Q: What surface does this nanobody cover on its target, a TetR family transcriptional regulator C-terminal domain-containing protein from the Pseudomonas syringae group?

Target: MPAVLEHRDKKIAGRLQGADQVASLQGFQSFLKQVMSFSIEDAAVSQALMIINTESLSVTHPAHRWFSERFAIVHGHLQAHLKLLVEAGEIRADIDARQISLEIAAMMDGMQIQWLRSPGDVQIEEGFARFLERLARDLAAR

Starting nanobody: DVQLQASGGGSVQAGGSLRLSCVASQNISRFLAVGWYRQVPGSQRERVALILYGRPFYAGSVEGRFTISRDNAKNSIYLQMNNLKPEDSAVYYCRALFADDYWGQGTQVTVSS

Here is the predicted structure of the unmutated complex.
């Protein structure tokens, strides 16, 4: 299971080639949309990920450490990206990068769970894009 | 806690080359972004080159002349600077960015006409 997740993460990083503007707010939105799009390509893998992620909250679960370290990396990467956007003048300097990173990760996971429970009723890509638009407006530099 | 040591600066004539090195005290493979910034007295630091998600990005003023690279096995970040111009004169700082933000102490680059 962890090897599959590492493979997903590497494929997502590869999709940032050439087309993304990683130092712009719009590029950051595009990056996160691509992460969501890749995450839902295989509903069975997405479901397995959510089940094991939740089960591994137990400290005795064999995947506990792997998921804890993975989320530390995800949060660290999101915080780093947000700080780079502040430096570029794309978002306000008074943001709480750690809190926003937690919110983004929580929204991505929570929306996937909602979608897996009701795939015909949840428009996950459209809904996530709308969340990102609201987030971008809140973060935008004046 | 990561410490970064920058080196390789010096004086060079316009058109010349320099290679900056930055050695980290610990493993840098987890850092989302590593890069080089520069500063002249009285100005803010400006980004020169950045590796982000494994891909290099450059300021427009240096693109085609500078090459950033990263060697995780040596805990090192490099900046190859070719065709140097007087406006490239600055103190150059390396950076490693994750949740925490680490900076080198700087190395002076001076380019004469």
């Amino acid at each position: 299971m962890p090897a599959v997740l590492e493979h997903r993460d590497k494929k997502i990083a590869g999709r940032l080639q050439g087309a993304d503007q990683v130092a712009s707010l719009q590029g950051f939105q595009s990056f996160l949309k691509q992460v969501m799009s890749f995450s839902i390509e295989d509903a069975a893998v997405s479901q397995a990920l959510m089940i094991i992620n939740t089960e591994s909250l137990s400290v005795t679960h064999p995947a506990h450490r792997w998921f804890s370290e993975r989320f530390a990396i995800v949060h660290g990467h999101l915080q780093a990206h947000l700080k780079l956007l502040v430096e570029a003048g794309e978002i306000r300097a008074d943001i709480d990068a750690r809190q926003i990173s937690l919110e983004i990760a929580a929204m991505m996971d929570g929306m996937q769970i909602q979608w897996l429970r009701s795939p015909g009723d949840v428009q996950i890509e459209e809904g996530f894009a709308r969340f990102l638009e609201r987030l971008a407006r809140d973060l935008a530099a004046r | 806690d990561v410490q970064l040591q920058a080196s390789g600066g010096g004086s060079v004539q316009a058109g010349g080359s320099l290679r900056l090195s930055c050695v980290a005290s610990q493993n840098i493979s987890r850092f989302l972004a590593v890069g080089w910034y520069r500063q002249v007295p009285g100005s803010q630091r400006e980004r020169v080159a950045l590796i982000l998600y494994g891909r290099p990005f450059y300021a427009g003023s240096v693109e085609g002349r500078f090459t950033i690279s990263r060697d995780n096995a040596k805990n090192s970040i490099y900046l190859q600077m070719n065709n140097l111009k007087p406006e490239d004169s600055a103190v150059y700082y390396c950076r490693a960015l994750f949740a925490d933000d680490y900076w080198g102490q700087g190395t002076q680059v001076t380019v004469s006409s």

A: It lies mainly along a helix that mixes hydrophobic side chains with histidines and charged residues. All structures and binding effects here are model predictions, so experiments might show something different. Numbering is sequential along each chain, without an antibody scheme, and each candidate is compared with the reference, the best design so far.

Q: What does F98G do in CDR3?

A: Predicted affinity increases, and this candidate becomes the reference. The phenylalanine rests against target I73, G76 and H77, whereas glycine makes no lasting contact. The nanobody shifts: its L32 moves from target A80 and H81 to I73 and G76, its L52 reaches H81, and its R30 loses a backbone hydrogen bond to H77. Removing the ring may allow a better overall fit.

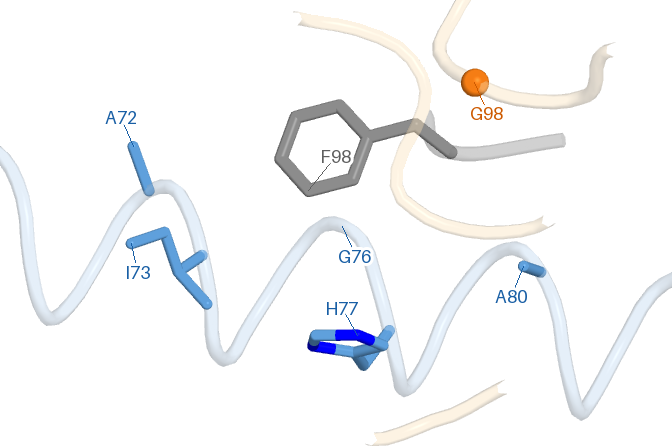
F98G is shown near target I73, G76 and H77, with the old side chain gray, the new residue orange and target residues blue. Dashes in these pictures mark polar contacts in a single prediction; a bond that most other predictions lack is treated as absent in the text.

Q: And R55G in CDR2?

A: It is a predicted gain and is carried forward. Arginine leans on target A13 and hydrogen-bonds to the backbone of A13, G14 and L16; glycine only grazes A13. Binder R47 picks up target A19, but the contacts do not clearly explain the improvement.

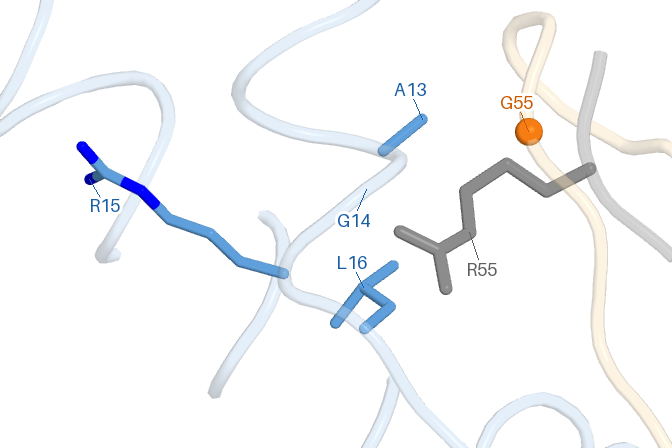
R55G is shown beside target A13, G14, R15 and L16.

Q: How does Y58I fare in the same loop?

A: Predicted affinity is lower, so tyrosine stays. Its backbone hydrogen-bonds to the backbone of target A19, while isoleucine merely brushes G18. The side chain may help position the main chain for that bond.

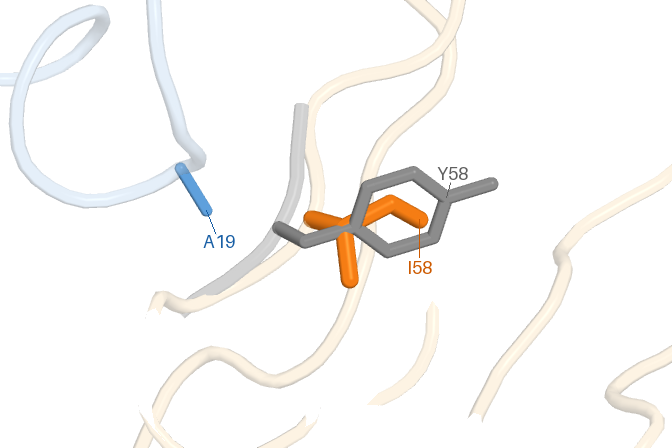
Y58I is shown with target A19.

Q: What about F57Y next door?

A: This substitution is expected to hurt and is dropped. Phenylalanine sits against target L16, A19 and V22; tyrosine trades L16 for A13 and G18. Binder R47 also leaves A19 for a salt bridge with target D20. The hydroxyl may pull the ring away from a comfortable hydrophobic seat.

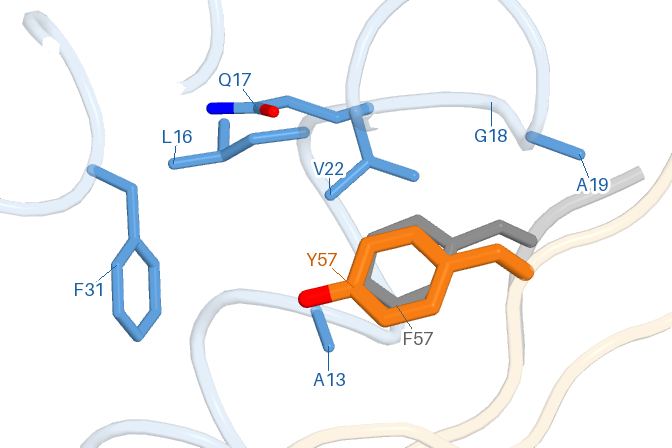
F57Y is shown among target A13, L16, G18, A19 and V22.

Q: What happens with Y53F, also in CDR2?

A: Predicted affinity decreases sharply, and the reference stands. Tyrosine nestles against target F31, H77 and H81 and hydrogen-bonds to H81. With phenylalanine, the nanobody cannot be placed reliably. Only the hydroxyl is removed, which suggests that its hydrogen bonding anchors the interface.

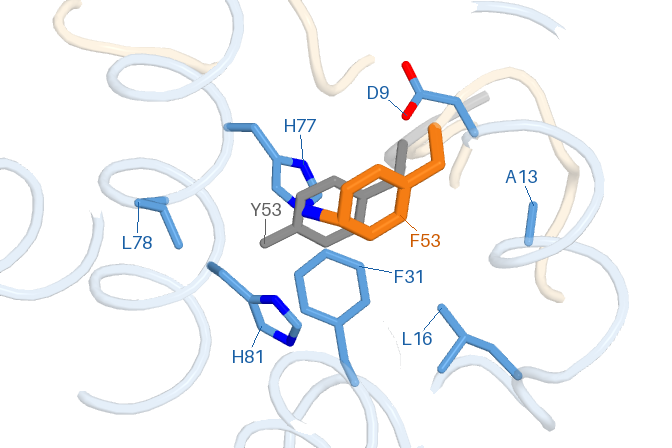
Y53F is shown near target F31, H77 and H81.

Q: Does A59I change anything?

A: Predicted affinity is about the same, so alanine remains. Either residue at this CDR2 position only skims target A19, and the extra bulk finds no new partner.

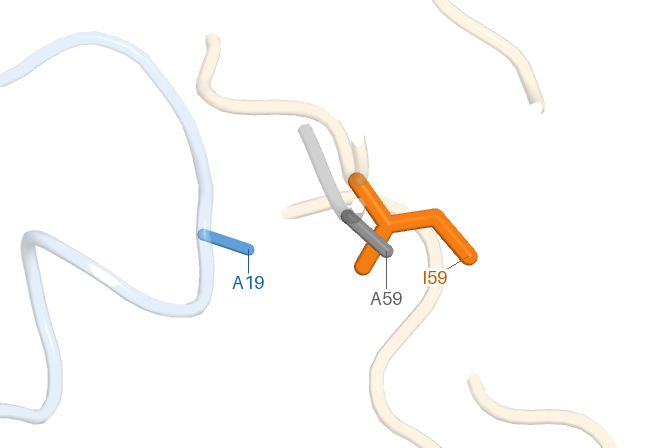
A59I is shown beside target A19.

Q: What does Y58N do?

A: It brings a predicted loss and is set aside. The backbone bond to target A19 disappears, and asparagine finds no stable contact. The nanobody shifts: its L32 returns to target A80 and H81, its R30 regains the bond to H77, and its L52 leaves H81. Both hydrophobic and polar replacements lose the A19 bond, suggesting that tyrosine's shape matters.

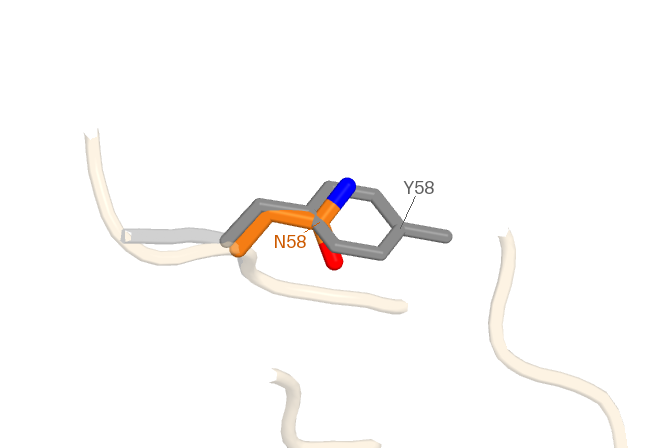
Y58N is shown with the old binder laid onto the new pose.

Q: And Y53L?

A: Predicted affinity is much lower, so tyrosine is retained. Leucine keeps target F31 but loses both histidines. Binder R47 and Y58 also lose their hold on target A19, and binder F57 on L16, although binder D101 gains target K83. Together with Y53F, this suggests that hydrophobic bulk alone is insufficient here.

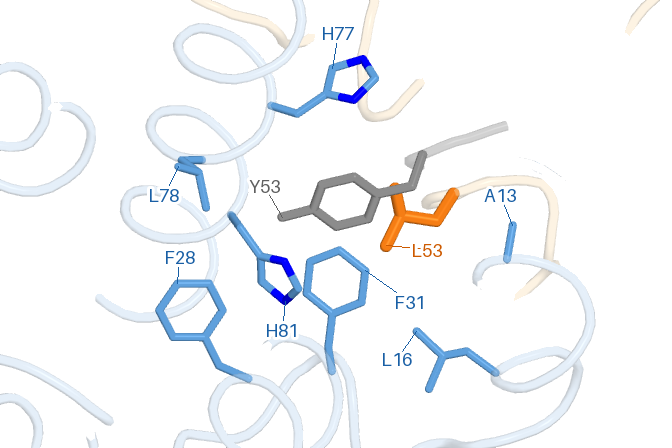
Y53L is shown near target L16, F31, H77 and H81.

Q: What about F31N, in the nanobody's CDR1?

A: This is a large predicted gain, and the candidate becomes the reference. Phenylalanine has no consistent partner, whereas asparagine fits against target A72 and I73 and hydrogen-bonds to the I73 backbone. Binder R30 gains I73 and a backbone bond to H77, and binder L52 gains H77, while binder L32 withdraws from I73, G76 and H77. The small amide probably suits a spot where target backbone is within reach.

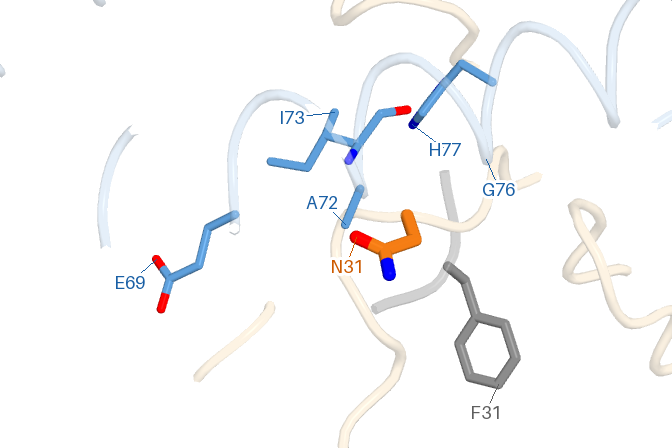
F31N is shown near target A72, I73 and H77, with the old binder laid onto the new pose.

Q: How does G54T fare in CDR2?

A: Predicted affinity hardly moves, and glycine stays. It has no regular target partner, and threonine only just reaches target D9.

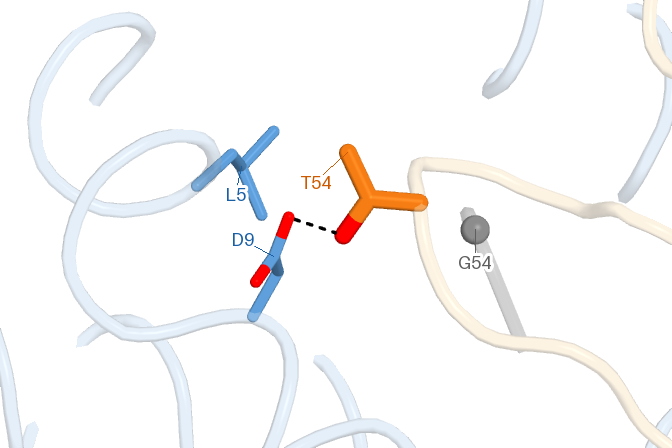
G54T is shown with target L5 and D9.

Q: What does G98V do?

A: It is expected to hurt badly and is discarded. In the current reference, glycine makes a backbone hydrogen bond to target K83. Valine loses it and presses against target G76. Since phenylalanine also trails glycine, a side chain here may keep CDR3 from settling against the helix.

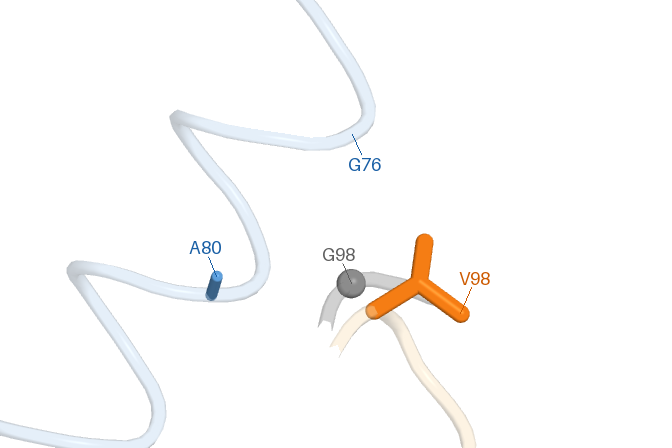
G98V is shown near target G76 and A80.

Q: And L32Q in CDR1?

A: There is no clear predicted change, so leucine remains. It now makes only glancing contact with target H77, as does glutamine.

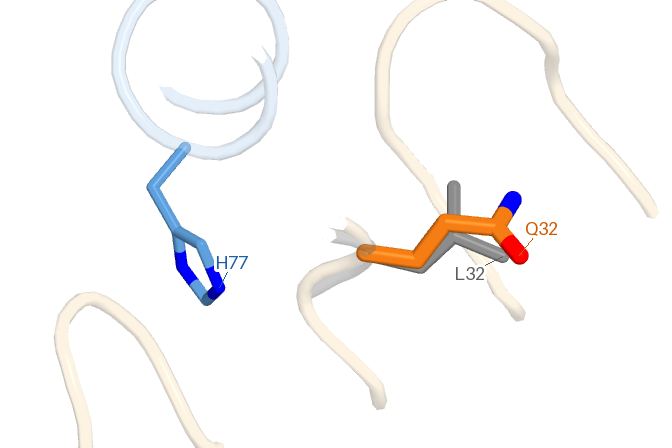
L32Q is shown beside target H77.

Q: What happens with F57V?

A: Predicted affinity holds level, and the reference is unchanged. Phenylalanine now rests on target V22, while valine meets L16, G18 and A19. Binder L52 and Y53 also reach L16, so the new packing may offset the old.

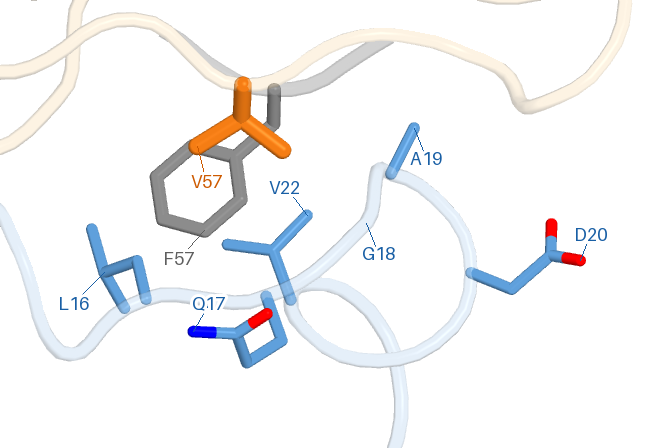
F57V is shown among target L16, G18, A19 and V22.

Q: What about L97I in CDR3?

A: It is expected to make little difference and is not adopted. Leucine lies against target A80, K83 and L84. Isoleucine keeps the first two, apparently enough for a similarly hydrophobic residue.

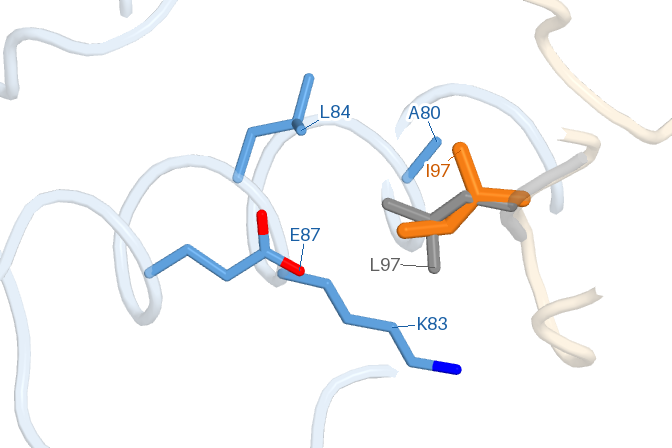
L97I is shown near target A80, K83 and L84.

Q: How does R30D fare in CDR1?

A: Predicted affinity is essentially unchanged, so arginine stays. Both residues contact target I73 and make a backbone hydrogen bond to H77, and binder R47 regains target A19. A bond made through the main chain plausibly survives the charge reversal.

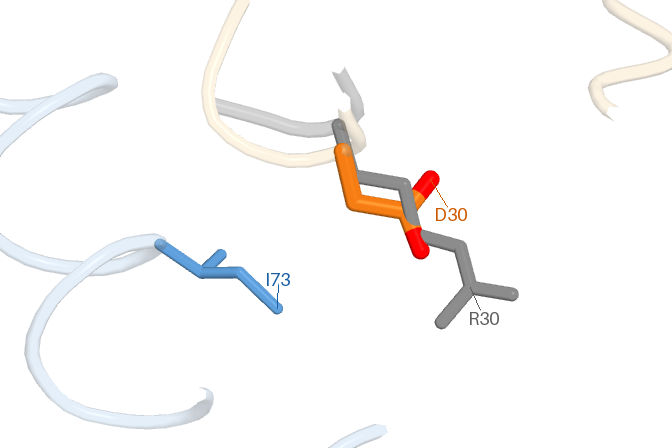
R30D is shown with target I73.

Q: And L32D?

A: Predicted affinity decreases, and leucine is kept. Both residues only brush target H77, so the contacts do not explain the loss. Since glutamine is tolerated, the cost may come from charge rather than polarity.

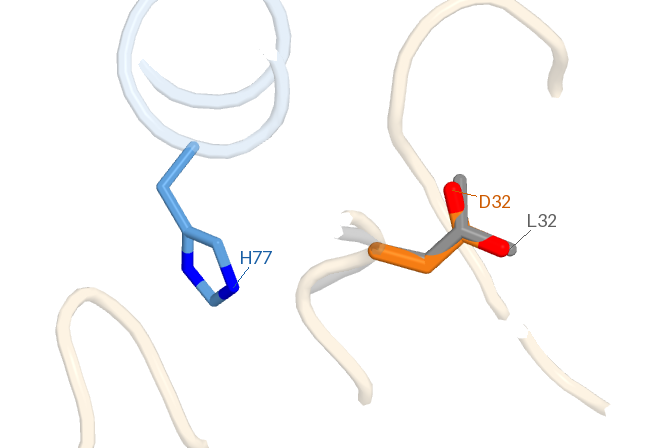
L32D is shown beside target H77.

Q: What does F57M do?

A: It gives neither a predicted gain nor a loss, and phenylalanine remains. Methionine keeps target V22 and adds L16, while binder R47 reaches A19. As with valine, another nonpolar side chain seems to serve equally well.

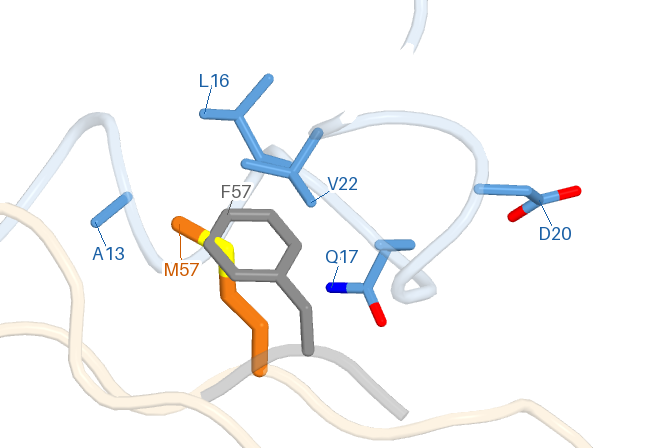
F57M is shown near target L16 and V22.

Q: Which design is best overall?

A: F98G+R55G+F31N, with a confidently modelled interface and much higher predicted affinity than the start.

Its sequence: DVQLQASGGGSVQAGGSLRLSCVASQNISRNLAVGWYRQVPGSQRERVALILYGGPFYAGSVEGRFTISRDNAKNSIYLQMNNLKPEDSAVYYCRALGADDYWGQGTQVTVSS

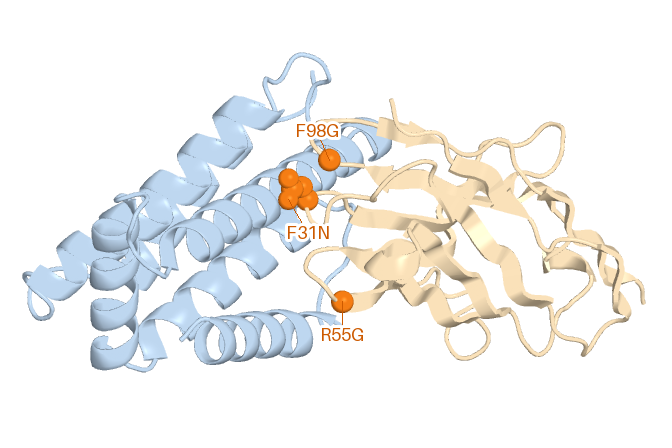
The whole complex shows the target in pale blue and the binder in pale orange, with F98G+R55G+F31N marked as orange spheres.

Q: What does this target want from a binder?

A: The predictions favor close packing and hydrogen bonds along the target helix. They prefer tyrosine at binder position 53, against target F31, H77 and H81, and asparagine at binder 31, bonded to the target I73 backbone. In CDR3, they favor glycine at 98, whose backbone joins that of binder A99 in bonding to target K83, and leucine or isoleucine at 97. Binder R95 forms a salt bridge with target E87, though no candidate tests its value.

Elsewhere on the binder, they favor glycine over arginine at 55, tyrosine at 58 and a nonpolar residue at 57, while 30, 54 and 59 tolerate the substitutions tried. They argue most strongly against replacing Y53 or adding bulk at 98, and also against replacing Y58, placing tyrosine at 57 or placing aspartate at 32.